Fitting a minibinder to anthranilate synthase component II

The binder covered a surface of loops and strands, rich in aromatic side chains and edged with polar ones, on anthranilate synthase component II, a glutamine amidotransferase from Pseudomonadota. It was a helical minibinder of 65 residues. All structures and binding effects described here came from computation, not experiment.

Target sequence: MIYIIDHHDSFTQNVVHQFQNFDEVVCTNFNEINQNKLKKADIIVFSPGPGAPKDYPISSEIYKKFKGKKKIIGICLGFQQILHCENGKIVEQKKIYHGFQSKIKVTSKNSLFKKNSQFTVGRYHSLKLKEPFAAKNFEITMRCAISNTAMTIENNKEKIFGFQFHPESFLTENGNLLIKKILSA

Starting binder: MSEEEKEFEKILKEIEEGSKILLKKRGVEVTEETIREYMELILKEMVYVYGRDKVDRWLKAFRAQ

The two are predicted to dock like this:
Amino acid sequence: MIYIIDHHDSFTQNVVHQFQNFDEVVCTNFNEINQNKLKKADIIVFSPGPGAPKDYPISSEIYKKFKGKKKIIGICLGFQQILHCENGKIVEQKKIYHGFQSKIKVTSKNSLFKKNSQFTVGRYHSLKLKEPFAAKNFEITMRCAISNTAMTIENNKEKIFGFQFHPESFLTENGNLLIKKILSA
Amino acid sequence: MSEEEKEFEKILKEIEEGSKILLKKRGVEVTEETIREYMELILKEMVYVYGRDKVDRWLKAFRAQ
Repeated sequence: MIYIIDHHDSFTQNVVHQFQNFDEVVCTNFNEINQNKLKKADIIVFSPGPGAPKDYPISSEIYKKFKGKKKIIGICLGFQQILHCENGKIVEQKKIYHGFQSKIKVTSKNSLFKKNSQFTVGRYHSLKLKEPFAAKNFEITMRCAISNTAMTIENNKEKIFGFQFHPESFLTENGNLLIKKILSA
Repeated sequence: MSEEEKEFEKILKEIEEGSKILLKKRGVEVTEETIREYMELILKEMVYVYGRDKVDRWLKAFRAQ
């Protein structure tokens, strides 16, 4: 069972739909966490949403409680939430992405994805990870081909994965295949 | 013209151009109708950046055109 923490009121449906292709999904708002279902879940997903990680201390608490105990996936804000909890700094970027495609490239041979593979992804974000960044067992594994901005993080030891882009977006090519890969990991 | 209206006009121009490119990549005939369909799909997803209230106003204005 996959537990999705919704950082948006009702617009997490595309994320729910994408994960429902693979497993039973429970989705609740960050202010209405069902503790019993959360405890039973195998996988926790931190959804996209407005604002910044500091606006969601409840999600930070859940991440810290279940890190190393459950598979954790973060999308956009959720990617930033994971990095914030790992002492990464989330900063404004010069270009605001509000519905553009980017080519991203796998830059690490340690990735679940084959090095030098490219994907076309949809981006909707104003914040990014400030580099340099380092945390034990975490690696930035994909980057924007043009700006070199970090687009994914992977911790295969603890099964924690994050996407700065939106695999659920209309603009993302083959987003289901990306999600299937990290769910199988 | 308000700041929000200026922002919306800039965004519409950008996503119209992006929609034409995407239609061509996906082998879909480029017409006024298919461009507007793709633009609306992209606008709906902008809630991730701008929030529901702002995007709902933009969708209403877009559909009225």

Each trial made several swaps in the template, the best binder so far. Swapped residues always belong to the binder, and their partners to the target.

The first trial put valine in place of Ile42, arginine in place of Glu45 and leucine in place of Val49, all in the second helix. Ile42 had packed against target Phe170 and Leu171, Val49 against Tyr124, and Glu45 had hydrogen-bonded to Tyr124, Ser169 and the Phe170 backbone. The variant was predicted to bind far more weakly, with no reliable placement. Reversing the charge amid those hydrogen bonds was a plausible cause.

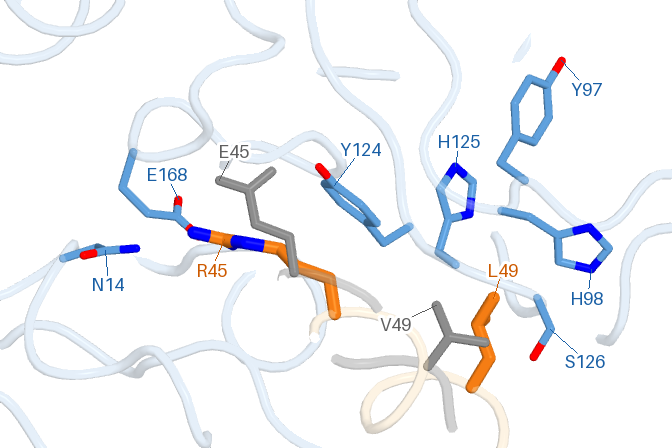
Arg45 and Leu49 near target Tyr124, His125 and Glu168, with old side chains gray, new ones orange and target residues blue. Throughout, dashed lines are the polar contacts of just the one model drawn; only those that persist from model to model count as bonds in the text.

Next came lysine in place of Glu14, a first-helix residue hydrogen-bonded to target His98, and phenylalanine in place of Glu45. This design ranked far lower, and its position was uncertain. Neither newcomer could accept hydrogen bonds as a carboxylate does, which may explain the loss.

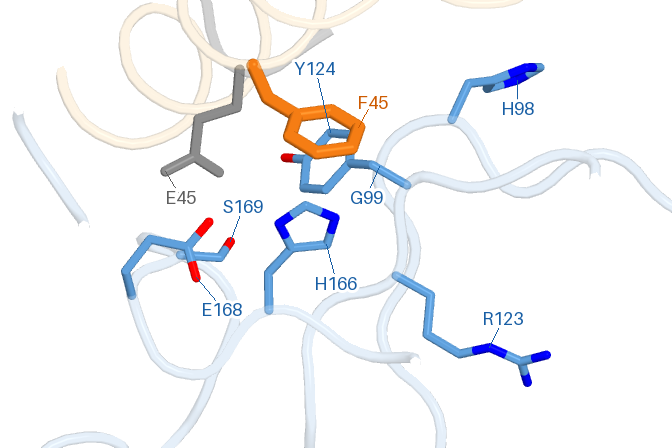
Phe45, overlaid on the template's pose, near target Tyr124 and Ser169.

The third trial used aspartate in place of Glu14, lysine in place of Tyr38 and leucine in place of Arg52. Tyr38 had rested on target Phe170, while Arg52, in the third helix, formed a salt bridge with Asp9. Predicted binding was worse, and no dependable complex emerged. Shortening the acid, removing the ring or breaking the ion pair could each have contributed.

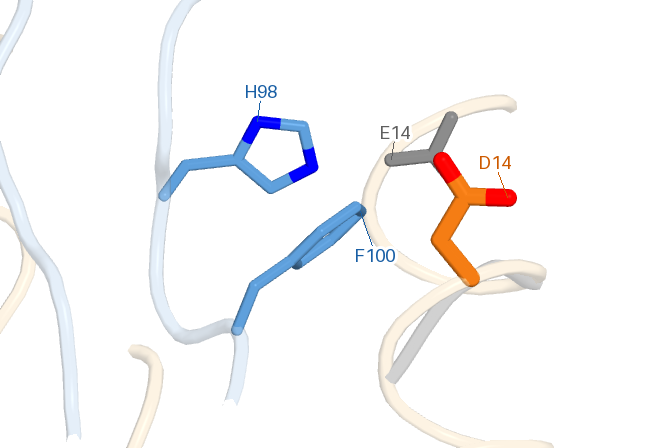
Asp14 beside target His98 and Phe100.

Phenylalanine in place of Leu41, isoleucine in place of Val49 and proline in place of Tyr50 followed. The originals had touched target Phe170, Tyr124 and His98, respectively. The result ranked far lower and could not be placed with confidence. Proline, lacking a backbone amide hydrogen, may have distorted the second helix as well as removing a ring from His98.

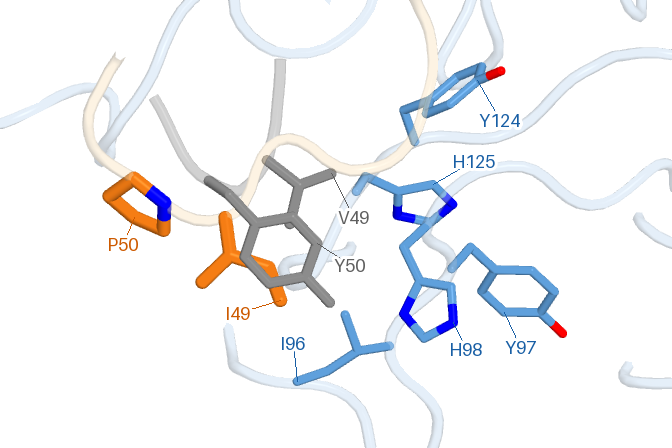
Ile49 and Pro50, overlaid on the template's pose, near target His98 and Tyr124.

The fifth trial placed isoleucine in place of Tyr48 and aspartate in place of Val49. Besides sharing target Tyr124 with Val49, Tyr48 had packed against Pro48 and His166 and hydrogen-bonded to Glu168. The binder was predicted to bind more weakly, in no well-defined orientation. Isoleucine probably lacked the ring's reach, and aspartate brought charge to a nonpolar contact.

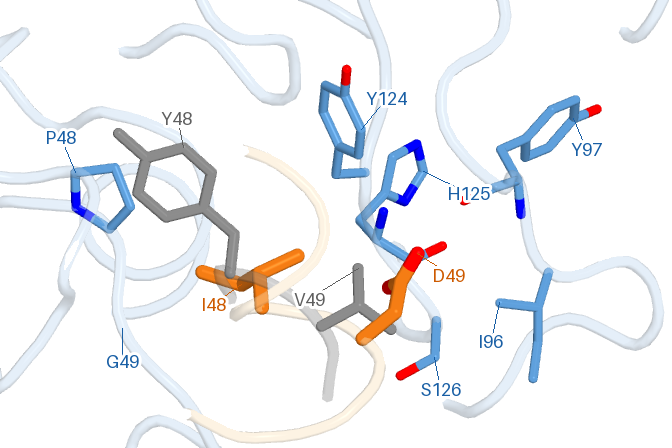
Ile48 and Asp49 near target Pro48 and Tyr124.

Phenylalanine in place of both Glu14 and Tyr38 was then combined with isoleucine in place of Glu45, altering the partners of target His98, Phe170, Tyr124 and Ser169. The ranking fell steeply, and the binding mode was unresolved. Aromatic though this surface was, nonpolar side chains apparently could not substitute for the pair of glutamates.

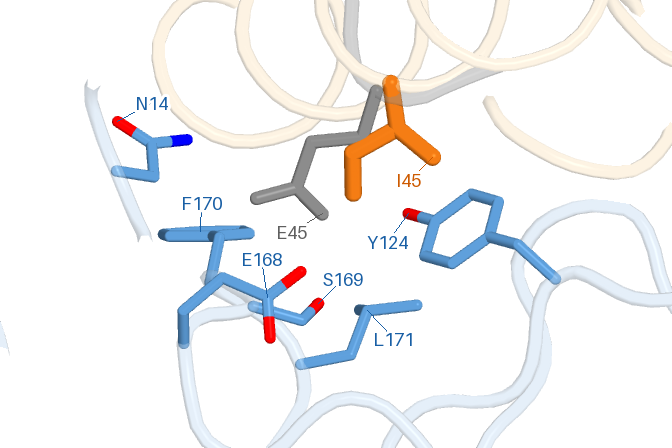
Ile45, overlaid on the template's pose, near target Tyr124, Ser169 and Phe170.

The seventh trial introduced methionine in place of both Arg26 and Arg52, and leucine in place of Tyr50. Arg26, in the first helix, had bonded to the target's Phe170 backbone and Glu173, Arg52 to Asp9, and Tyr50 to His98. Far weaker binding was predicted, without a trustworthy pose. Losing all these polar links together was the likely cost.

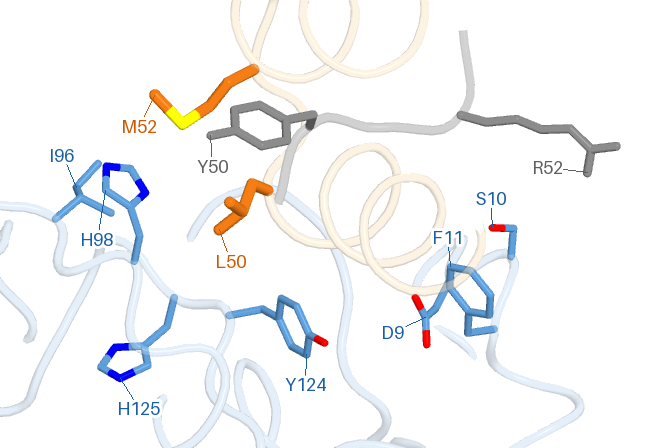
Leu50 and Met52 near target Asp9, Phe11 and His98.

Leucine in place of both Glu9 and Gly18, in the first helix, came with lysine in place of Leu41. Only Leu41 had made steady contact, with target Phe170. This variant was predicted to bind more tightly and became the template. Leu18 now packed against target Gln101 and Leu171, Lys41 still lay on Phe170, and Leu9 made no lasting contact, while binder Leu22 eased away from Phe170. Leu18 plausibly filled empty space and steadied the helix, though its effect was not isolated.

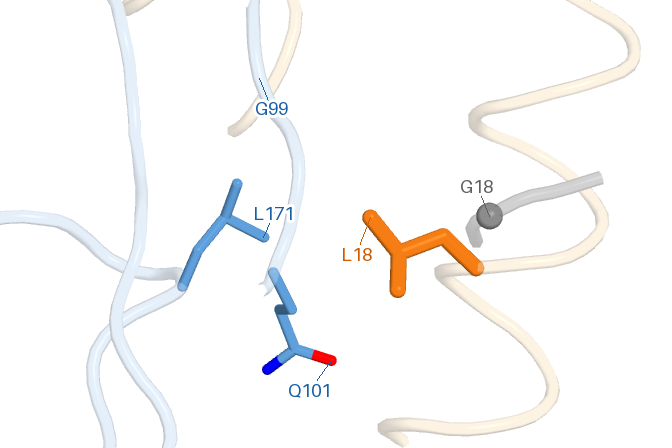
Leu18 beside target Gln101 and Leu171.

The ninth trial set leucine in place of Glu14, methionine in place of Tyr48 and tyrosine in place of Arg52. Glu14 still bonded to target His98, Tyr48 now also met Phe11, and Arg52 only grazed Asp9 and Ser10. The design ranked far lower, with no credible placement. Loss of the acid or of Tyr48's broadly packed ring seemed the likeliest explanation.

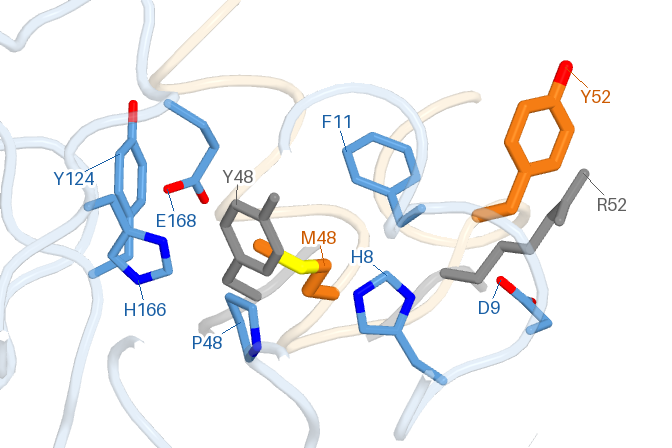
Met48 and Tyr52, overlaid on the template's pose, near target Phe11, Pro48 and His166.

Tyrosine in place of Arg52 was tried again, with threonine in place of Val47, which lay against target Phe11, and phenylalanine in place of Tyr50, a partner of His98. Predicted binding was essentially unchanged, and the template stayed. Thr47 hydrogen-bonded to target Ser10, Tyr52 packed against it, and Phe50 kept the packing on His98 without the hydrogen bond. The Tyr50 hydroxyl thus seemed dispensable, unless the new contacts offset its loss.

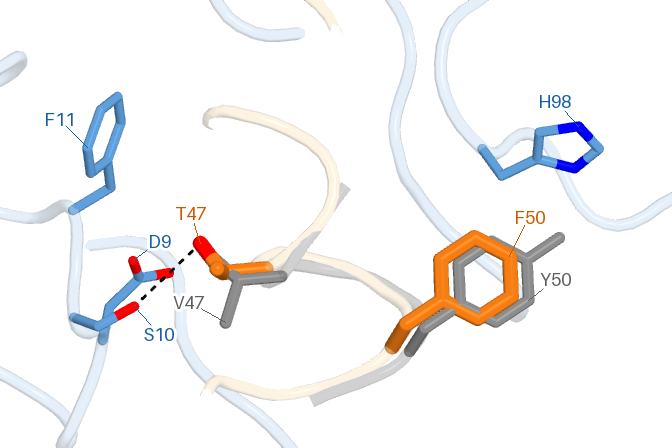
Thr47 and Phe50 near target Ser10, Phe11 and His98.

The eleventh trial combined lysine in place of Arg26, aspartate in place of Glu45 and phenylalanine in place of Tyr50, all hydrogen-bonding positions. It ranked lower. Phe50 stayed against target His98, but Lys26 merely brushed Phe170, and Asp45 lay on Phe11 and Tyr124 without the glutamate's hydrogen bonds. Binder Tyr48 also lost its bond to target Glu168. Charge alone apparently was not enough, and side-chain length and shape mattered too.

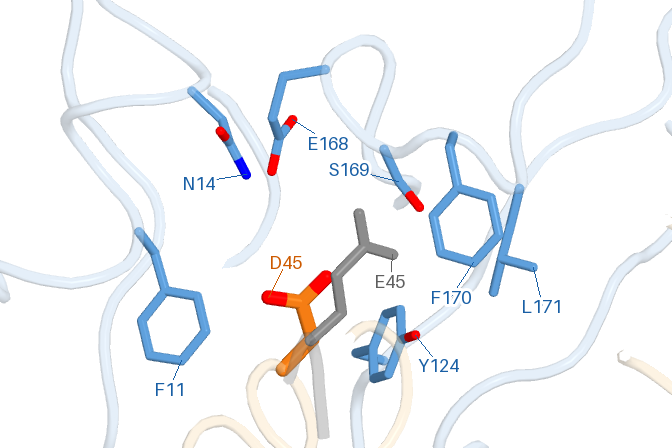
Asp45 near target Phe11, Tyr124 and Ser169.

Phenylalanine was then put in place of Leu22, Ile42 and Tyr50. Leu22 had lightly touched target Gln101, Phe170 and Leu171, Ile42 had packed against the latter two, and Tyr50 against His98. The variant was predicted to bind far worse and found no convincing pose. Since Phe50 had been tolerated before, crowding by rigid rings at 22 or 42 was the more likely cause.

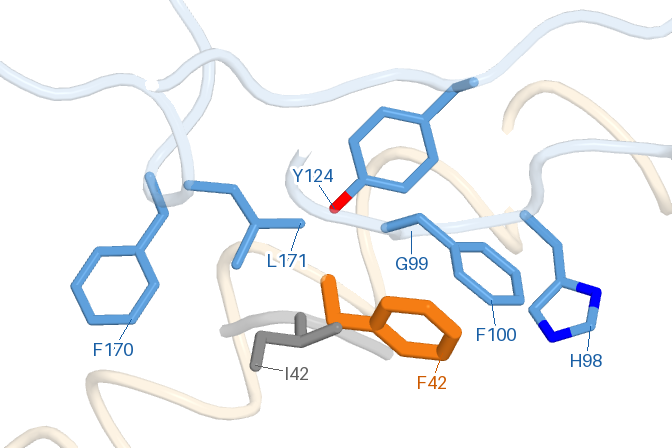
Phe42, overlaid on the template's pose, near target Phe170 and Leu171.

The thirteenth trial had valine in place of Leu22, leucine in place of Lys25 and glutamine in place of Arg26. Beside Leu22's light contacts, Lys25 had formed a salt bridge with target Glu173, and Arg26 had held the Phe170 backbone. A large drop in rank followed, with the complex left uncertain. Stripping positive charge from beside Glu173 probably hurt.

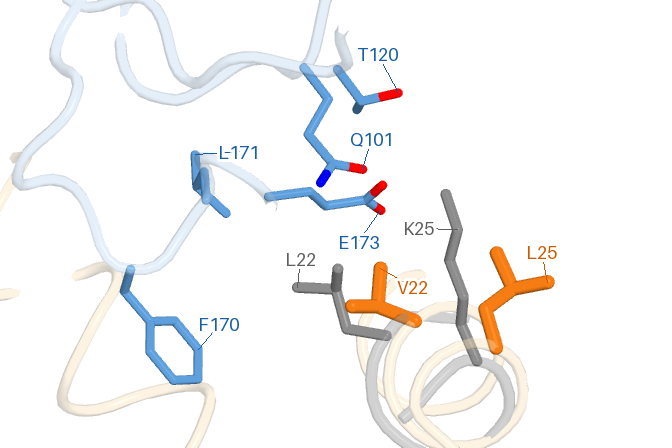
Leu25 and Val22, overlaid on the template's pose, near target Phe170 and Glu173.

Glutamate in place of Leu18 accompanied phenylalanine in place of both Tyr38 and Lys44. Leu18 had packed against target Gln101 and Leu171, Tyr38 against Phe170, and Lys44 had skimmed Phe11. This binder was predicted to bind more weakly. Phe38 kept Phe170 and Phe44 settled on Phe11, but Glu18 lay against Phe100 instead, and binder Leu22 replaced Ile42 on Phe170. A charge at 18 may have suited these surroundings less than leucine.

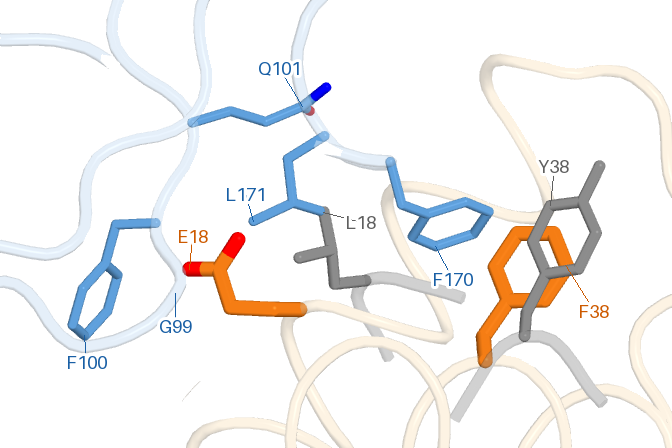
Glu18 and Phe38 near target Phe100, Phe170 and Leu171.

The fifteenth trial brought valine in place of Ile11, which by now only brushed target His98, with proline in place of Asp53 and glutamate in place of Asp56, third-helix positions lacking steady contacts. It ranked higher and became the template. None of the new residues touched the target consistently, although binder Arg52 gained a hydrogen bond to target Ser10. The contacts offered little explanation, and a change in the third helix's shape or stability was only a possibility.

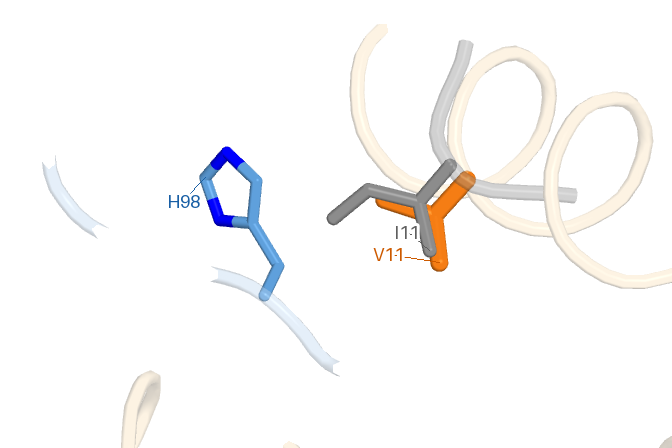
Val11 near target His98.

Arginine in place of Ile42, which had packed against target Phe170 and Leu171, was paired with isoleucine in place of Val55, which had no steady partner. The design was predicted to bind far more tightly and was carried forward. Arg42 hydrogen-bonded to the target's Gly99 backbone while still lying on Phe170, and Ile55 reached Phe11. Binder Arg26 took over the Glu173 salt bridge from Lys25, Glu45 exchanged the Phe170 backbone for target Asn14, and Leu18 traded Leu171 for Phe100. Both swaps plausibly helped, arginine by joining a nonpolar stem to a polar tip and isoleucine by extending the packing.

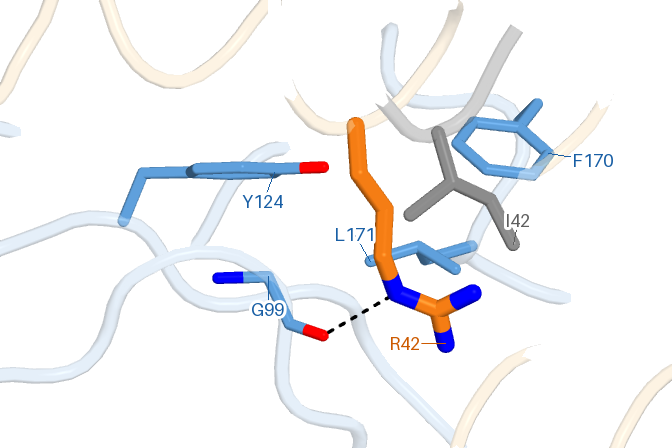
Arg42 near target Gly99 and Phe170.

The seventeenth trial put proline in place of Glu14 and serine in place of Tyr48. Glu14 had engaged target His98 and Phe100, and Tyr48 had nestled among His8, Pro48, Tyr124 and His166. The variant ranked far lower, with no secure placement. Proline probably disturbed the first helix, and serine would have left much of the ring's space empty.

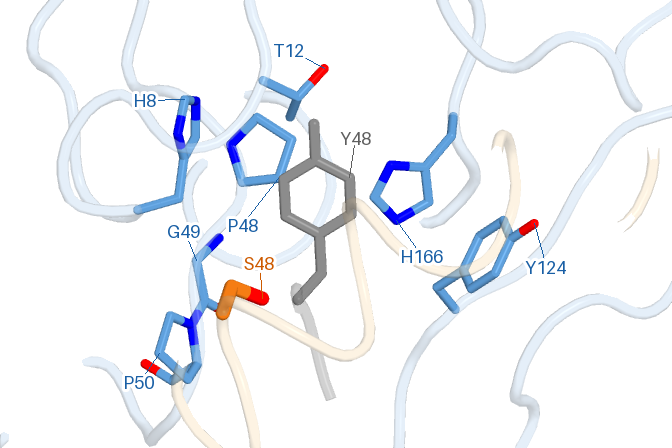
Ser48, overlaid on the template's pose, near target His8, Pro48, Tyr124 and His166.

Aspartate in place of Glu14, the partner of target His98, was also tried with histidine in place of both Arg26 and Arg52. The arginines had bonded to the target backbone at Phe170 and Asp9, respectively, and Arg26 also to Glu173. Predicted binding was far worse, and the orientation doubtful. All the replacements were shorter, and mostly uncharged histidine would be a poor substitute in a salt bridge.

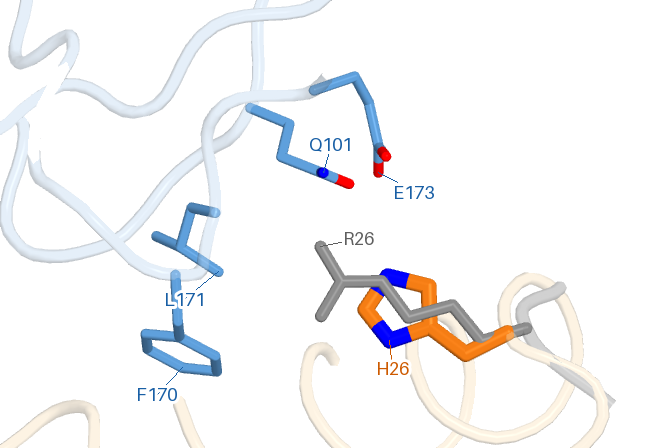
His26, overlaid on the template's pose, near target Phe170 and Glu173.

The best design came from the sixteenth trial. It carried Leu9, Val11, Leu18, Lys41, Arg42, Pro53, Ile55 and Glu56, ranked far above the starting binder and had a confidently modelled interface.

Final binder: MSEEEKEFLKVLKEIEELSKILLKKRGVEVTEETIREYMEKRLKEMVYVYGRPKIERWLKAFRAQ

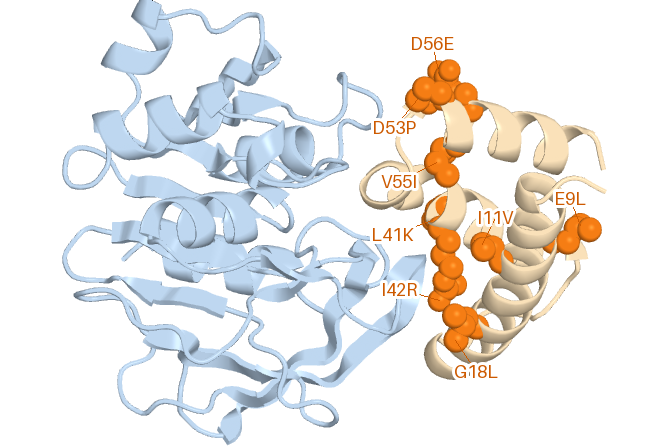
The final complex, with the target pale blue, the binder pale orange and side chains that differ from the start as orange spheres.

The predictions favor a binder that packs against the target's rings while reaching the polar groups between them. They favor glutamate at 45 for target Asn14, Tyr124 and Ser169, glutamate at 14 for His98, tyrosine at 48 among His8, Pro48, Tyr124 and His166, and arginine at 26 for Glu173 and the Phe170 backbone. Every variant that changed one of these ranked lower, although always alongside other swaps.

Around that core, they favor arginine at 42 for target Gly99 and Phe170, nonpolar side chains at 18 and 55 for Phe100 and Phe11, a small nonpolar one at 49 for Tyr124, and rings at 38 and 50 for Phe170 and His98. They argue against shortening or neutralizing the key charged residues, bulky rings at 22 and 42 together, and proline at 14 or 50.